Side-chain changes in a minibinder against a muconolactone isomerase domain-containing protein

The target is a muconolactone isomerase domain-containing protein from Pseudomonadota.

Target sequence: MQYLVMISRSENASSMSVGKQDIEAEAEYVRRLYASGVVRQIWLRAEGGACMISEADDEDRLNQLLSELPLVKSGFLAAPQISQLRSYSGFGPRSN

Starting minibinder sequence: SPFAFAMFFTVEELEGVVNEMVEEVRKLEKSGKLKSPEGQKELRDLLSMRDALSELAKTNPSKAAEYLRLRDIVEELIKKFQ

Predicted complex (target, then binder):
Amino acid sequence: MQYLVMISRSENASSMSVGKQDIEAEAEYVRRLYASGVVRQIWLRAEGGACMISEADDEDRLNQLLSELPLVKSGFLAAPQISQLRSYSGFGPRSN
Amino acid sequence: SPFAFAMFFTVEELEGVVNEMVEEVRKLEKSGKLKSPEGQKELRDLLSMRDALSELAKTNPSKAAEYLRLRDIVEELIKKFQ
């Protein structure tokens, strides 16, 4: 199943220390999710944060995998928001 | 690129990371390791940070000068690998 995932800084982010090692760990974990097919596409949002298209068997499994993101685990990032996606049928044949 | 997530961070947080990179390059330079595997990884990280700071300056006009100041520091570090 496909999911829209929204990722943002937590309200606690400004009170936390972040360094190069933390950024490297986050990037490595996202790379593994991409290689396994869990992350299909990722974009950075203009207002901050990230947006992803993800593949997983179900929402609980996806949430489990995303909760292990180093910056989510530390609380720098808020819990990812996950929405199931369905095909848009509005471009199909019309009844006329 | 490990700095693809640079937009998650404030300019002050990124300055802290750039200061870490300055110190890492100084250590590599003093130990003669700029051309080592460790040094070449650091160069890739510097190139990634430079590109991230350039993009942040373009998308955040009100803080562009702050991002470009950090980018200039990173560019001076990159020159040490020539």

Every structure and binding outcome described here comes from computational prediction, not from measurement.

The first variant carries p.Phe8Trp in binder helix 1, where Phe8 lies against target Ile7, Gly49, Ala50 and Leu77 and makes a backbone hydrogen bond to Arg9. Its affinity is estimated to be close to that of the starting design, which remains the incumbent. Trp8 adds a hydrogen bond to the target Gly49 backbone and trades Ile7 for Glu26 and Leu71. Meanwhile, binder Phe5 loses target Ile42 and binder Glu13 loses target Val18, which may offset the gains.

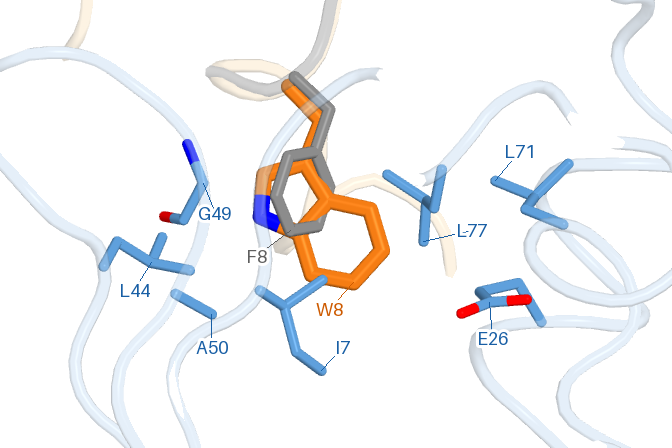
The p.Phe8Trp site, with the old side chain in gray, the new in orange, and target residues including Ile7, Gly49 and Leu71 in blue. Dashes in these pictures mark polar contacts in a single prediction; only those that persist from model to model count as bonds in the text.

The p.Ser1Asn/p.Pro2Asn variant alters the binder's N-terminal loop, where Ser1 grazes target Arg31 and Pro2 rests on target Glu24. The predicted call is no difference, and neither change is kept. Both asparagines only brush the target helix around Ala27 and Arg31, apparently too lightly to matter.

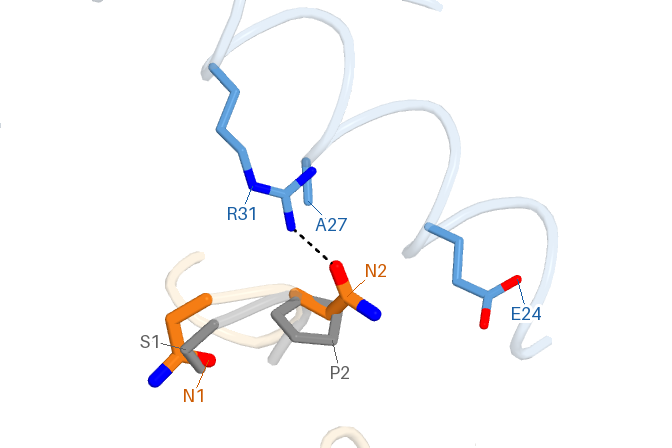
The p.Ser1Asn/p.Pro2Asn changes beside target Glu24, Ala27 and Arg31.

In p.Phe5Val/p.Glu20Ser, one change replaces a helix 1 ring that contacts target Glu26, Ala27, Val30 and Ile42, and the other a helix 2 glutamate that hydrogen-bonds to the target Lys20 backbone. Predicted binding, given this pair, drops. The binder can no longer be placed reliably on the target. Both replacements are shorter and may fall short of their partners, but their effects cannot be separated.

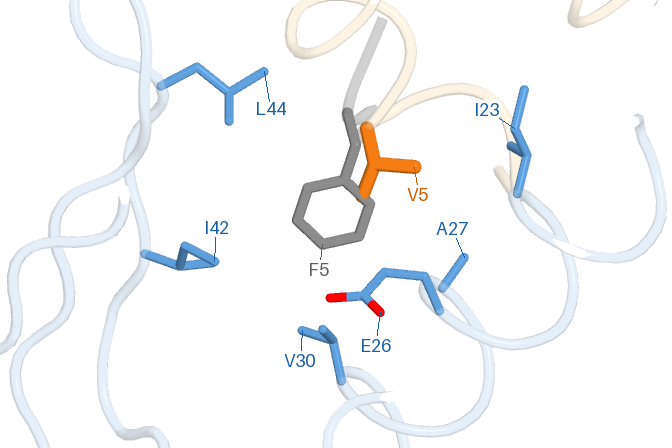
The p.Phe5Val change with target Glu26, Ala27, Val30 and Ile42.

The p.Glu13Lys change reverses a charge in binder helix 2, where Glu13 forms a salt bridge with target Arg9 and touches Val18 and Phe76. With it, the modelled association seems to deteriorate sharply. No dependable arrangement of the complex emerges. A plausible cause is that attraction to target Arg9 turns into repulsion.

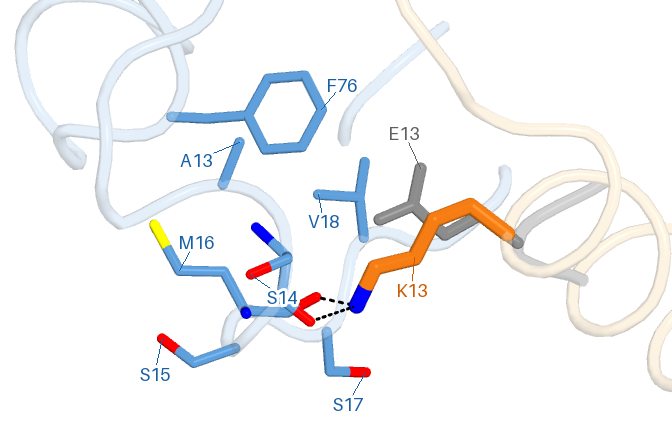
The p.Glu13Lys change with target Ala13, Met16, Val18 and Phe76.

The p.Glu20Gln/p.Lys41Arg variant replaces binder Glu20, bonded to the target Lys20 backbone, and Lys41 of helix 3, which pairs with target Glu24 while lying near the like charge of Lys20. Its affinity is estimated to be lower than that of the incumbent. Its position on the target is uncertain. Glutamine may accept the backbone hydrogen bond less well than a carboxylate, or the bulkier arginine may fit poorly near target Lys20.

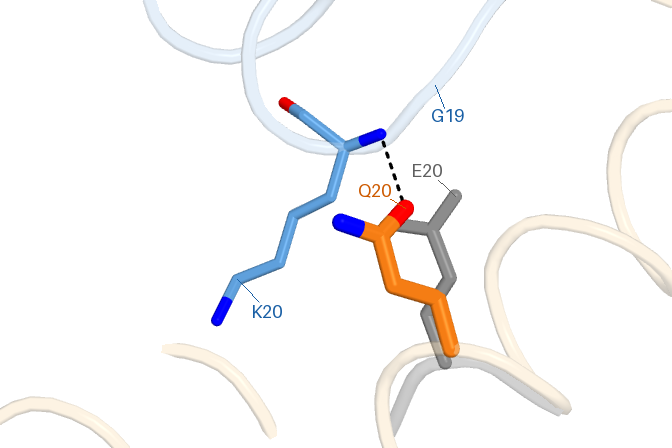
The p.Glu20Gln change beside target Gly19 and Lys20.

The p.Glu13Gln change removes the charge that binder Glu13 presents to target Arg9, while preserving the length of a side chain that meets target Val18 and Phe76. The computed call is far better, and this variant becomes the incumbent. Gln13 gives up the salt bridge, stays against target Val18 and hydrogen-bonds to the backbone of Ala13 and Met16. An amide can donate hydrogen bonds to backbone carbonyls, as a carboxylate cannot, which probably explains the gain. Contacts also shift at binder Phe8, which leaves target Ile7 and Ala50 and picks up Leu44 and Phe76.

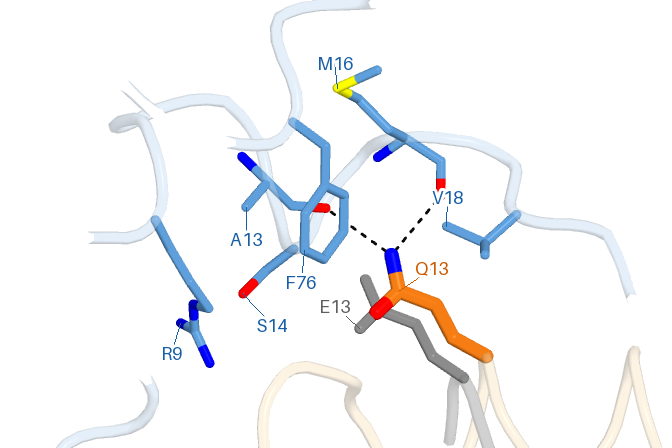
The p.Glu13Gln change with target Arg9, Ala13, Met16 and Val18.

On this background, p.Phe8Lys replaces the binder ring that sits among target Leu44, Gly48, Gly49, Phe76 and Leu77. Modelled binding falls steeply. The prediction yields no trustworthy complex, most likely because this largely nonpolar pocket offers little to compensate for burying a charge and losing an aromatic ring.

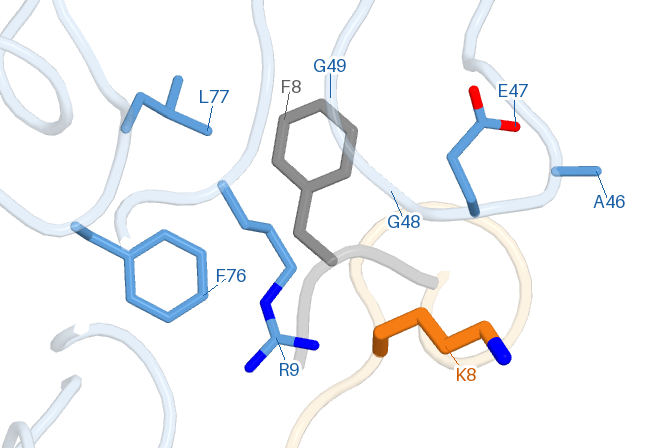
The p.Phe8Lys change with target Gly48, Gly49, Phe76 and Leu77.

The p.Phe3Arg/p.Met7Lys variant puts positive charges in place of binder Phe3, a loop residue against target Lys20 and Ile23, and Met7, a helix 1 residue against target Leu44 and Ala46. With both, the predicted association seems to weaken greatly. The binder finds no well-defined position. Lost nonpolar contact or repulsion between the new Arg3 and target Lys20 could contribute, though neither change is tested alone.

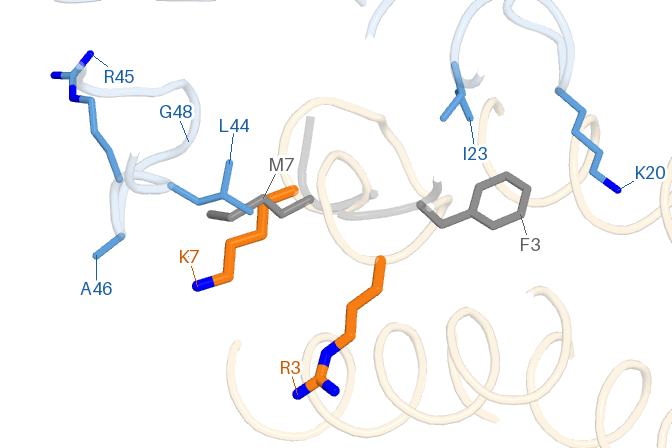
The p.Phe3Arg/p.Met7Lys changes with target Lys20, Ile23, Leu44 and Ala46.

The p.Phe8Trp change returns, now alongside Gln13, with binder Phe8 contacting target Leu44, Gly48, Gly49, Phe76 and Leu77. This variant's affinity is estimated to be higher than that of the incumbent, and Trp8 is carried forward. It retains those contacts and the backbone bond to target Arg9, hydrogen-bonds to the Gly49 backbone, and takes over target Leu71 from binder Phe9. The indole probably helps by offering both a larger surface and an NH donor. Since the same change is neutral alongside Glu13, its value appears to depend on how position 13 seats the binder.

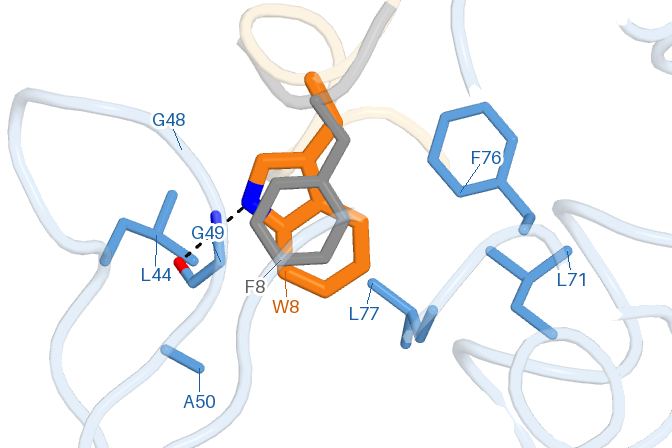
The p.Phe8Trp change with target Leu44, Gly49, Leu71 and Phe76.

The p.Met7Ser change shortens the binder side chain lying on target Leu44 and Ala46. The prediction calls it about even, so Met7 stays. Ser7 makes only glancing contact with target Leu44, which suggests that the methionine's nonpolar contacts contribute little.

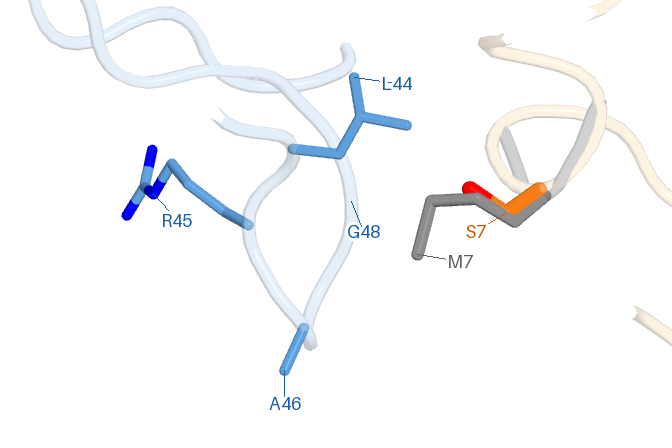
The p.Met7Ser change beside target Leu44, Arg45 and Ala46.

The p.Val74Ala change trims a residue in binder helix 4 that has no lasting contact with the target. Computed binding stays level, and the incumbent stands. Ala74 likewise remains outside the interface, consistent with the lack of effect.

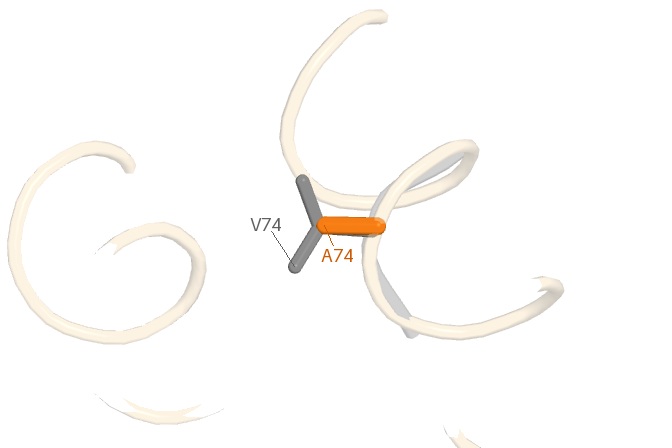
The p.Val74Ala change, with no target residue near enough to be drawn.

The p.Pro2Asn change, this time alone, replaces the binder proline resting on target Glu24. With it, the modelled association seems to hold, and the change is not adopted. Asn2 exchanges that contact for a hydrogen bond to target Arg31, apparently an even trade.

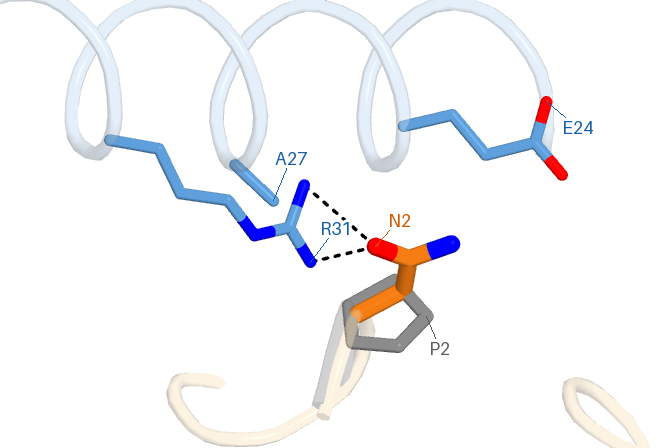
The p.Pro2Asn change beside target Glu24, Ala27 and Arg31.

The p.Phe9Gln variant alters the loop after binder helix 1, where Phe9 nestles against target Val18, Ile23 and Phe76. Its affinity is estimated to be far lower than that of the incumbent. No reliable binding geometry is obtained. A polar amide is probably a poor substitute for a ring that covers these hydrophobic side chains.

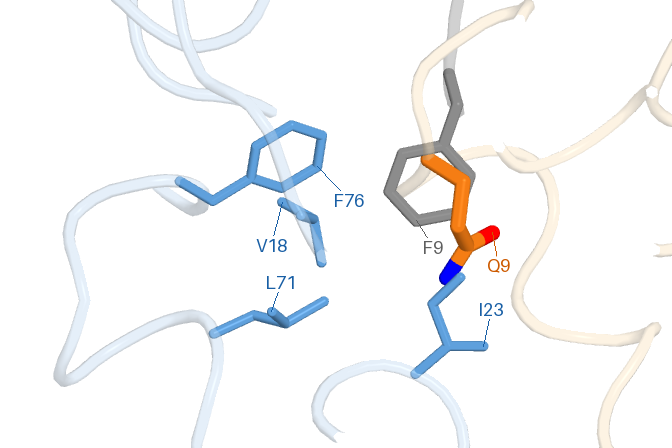
The p.Phe9Gln change with target Val18, Ile23, Leu71 and Phe76.

The p.Pro2Asn/p.Met7Asn variant replaces binder Pro2, on target Glu24, together with binder Met7, on target Leu44 and Ala46. The predicted call is better, and both changes enter the incumbent. Asn2 again bonds to target Arg31, while Asn7 hydrogen-bonds to the backbone of Arg45 in a target strand. Because p.Pro2Asn alone is neutral on the same background, the gain likely comes from Asn7, by itself or in concert with Asn2. Its amide may reach a backbone group that the shorter serine does not.

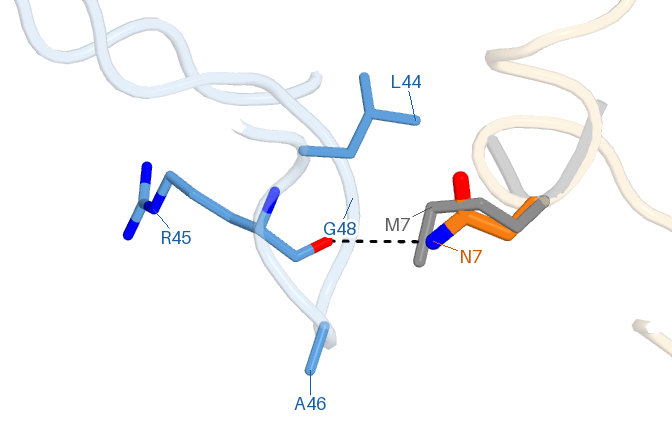
The p.Met7Asn change beside target Leu44, Arg45 and Ala46.

In p.Gln13Asn/p.Glu75Lys, one change shortens binder Gln13, which bonds to the backbone of target Ala13 and Met16 and touches Val18. The other reverses a helix 4 charge that has no persistent target partner. Given these changes, predicted binding drops heavily. The complex is too uncertain for contacts to be assigned. Asparagine may be too short to make the glutamine's hydrogen bonds, although an effect of Lys75 on the binder cannot be excluded.

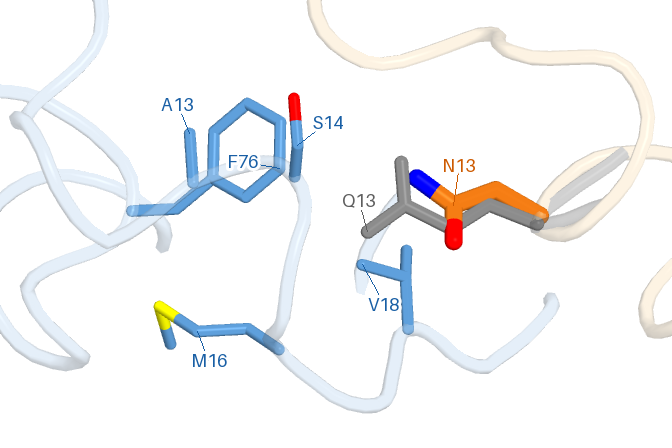
The p.Gln13Asn change, laid onto the earlier design's pose, with target Ala13, Met16 and Val18.

The p.Phe5Arg change replaces the binder ring lying across target Ile23, Glu26, Ala27 and Leu44. With it, the computed association seems to deteriorate markedly. Arg5 keeps only the contact with target Ala27 and forms no salt bridge with Glu26, while binder Trp8 loses its backbone bond to target Arg9. The phenylalanine therefore seems both to cover a nonpolar patch and to hold helix 1 in place.

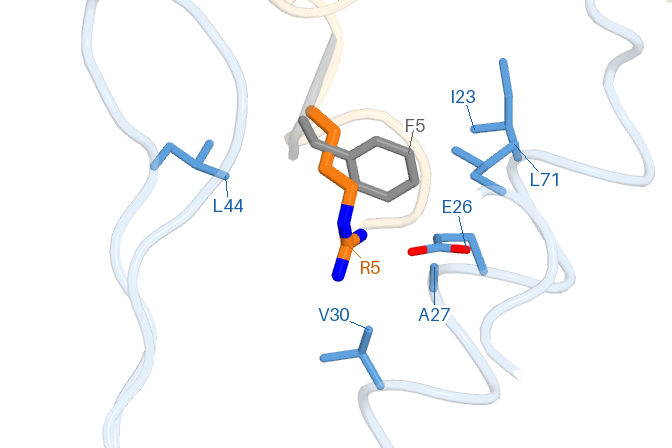
The p.Phe5Arg change with target Ile23, Glu26, Ala27 and Leu44.

The p.Val17Trp variant enlarges a residue of binder helix 2 that sits against target Lys20. Its affinity is estimated to be much lower than that of the incumbent. The prediction does not settle on a bound position. The indole probably lacks room where this helix passes the target.

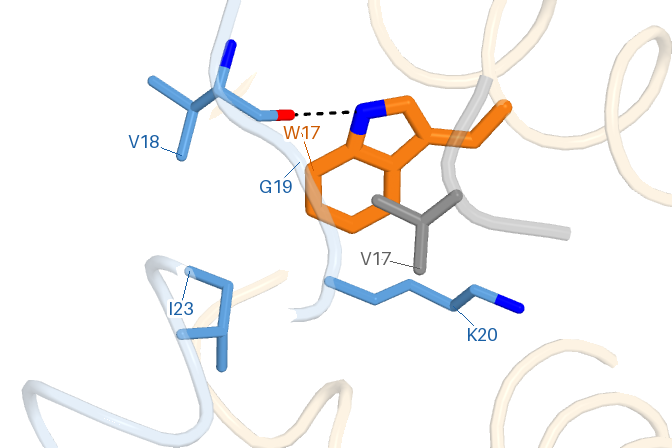
The p.Val17Trp change with target Val18, Gly19, Lys20 and Ile23.

The p.Thr10Gln change lengthens a binder loop residue that touches target Ser14. The computed call is far worse. Gln10 keeps that contact and adds a hydrogen bond to Ser14, while binder Gln13 loses touch with target Val18. These small shifts do not explain so large a decline.

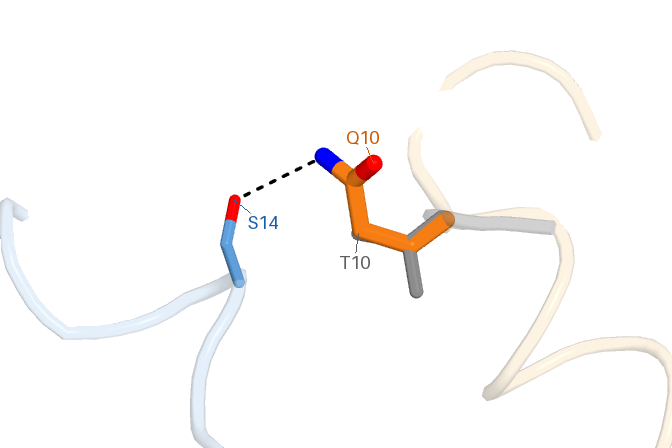
The p.Thr10Gln change beside target Ser14.

The best design overall carries p.Pro2Asn/p.Met7Asn/p.Phe8Trp/p.Glu13Gln. It is predicted to bind far better than the starting design, and its interface is modelled with confidence.

Final sequence: SNFAFANWFTVEQLEGVVNEMVEEVRKLEKSGKLKSPEGQKELRDLLSMRDALSELAKTNPSKAAEYLRLRDIVEELIKKFQ

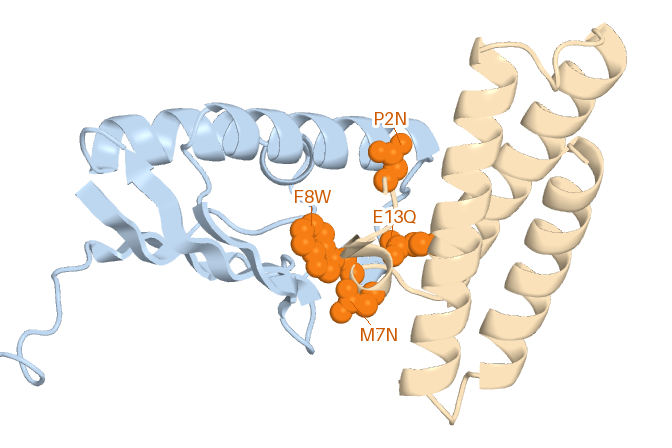
The whole final complex, with the target in pale blue, the binder in pale orange and side chains that differ from the start as orange spheres.

For this target, the predictions favor an aromatic core at binder positions 5, 8 and 9. Phe5 covers target Ile23, Ala27 and Leu44, and Phe9 covers target Val18, Ile23 and Phe76. Position 8 does best with tryptophan, bonded to the target Gly49 backbone, once Gln13 is present. Around this core they favor neutral amides that reach the target backbone: glutamine at binder position 13 above all, and asparagine at 7, tested only together with asparagine at 2.

The predictions also favor keeping binder Thr10 and the compact Val17. Target Lys20 stays surrounded by binder Glu20, Glu24, Glu42 and Asp45, while binder Lys41 pairs with target Glu24 and binder Phe3 lies on target Ile23, although none of these contacts is tested in isolation. The changes to avoid, as modelled, are charged or polar replacements in the aromatic core, a charge at position 13, a bulky ring at 17 and glutamine at 10. Shortening the side chain at 5, 13 or 20 also looks unfavorable, though that evidence comes only from paired changes.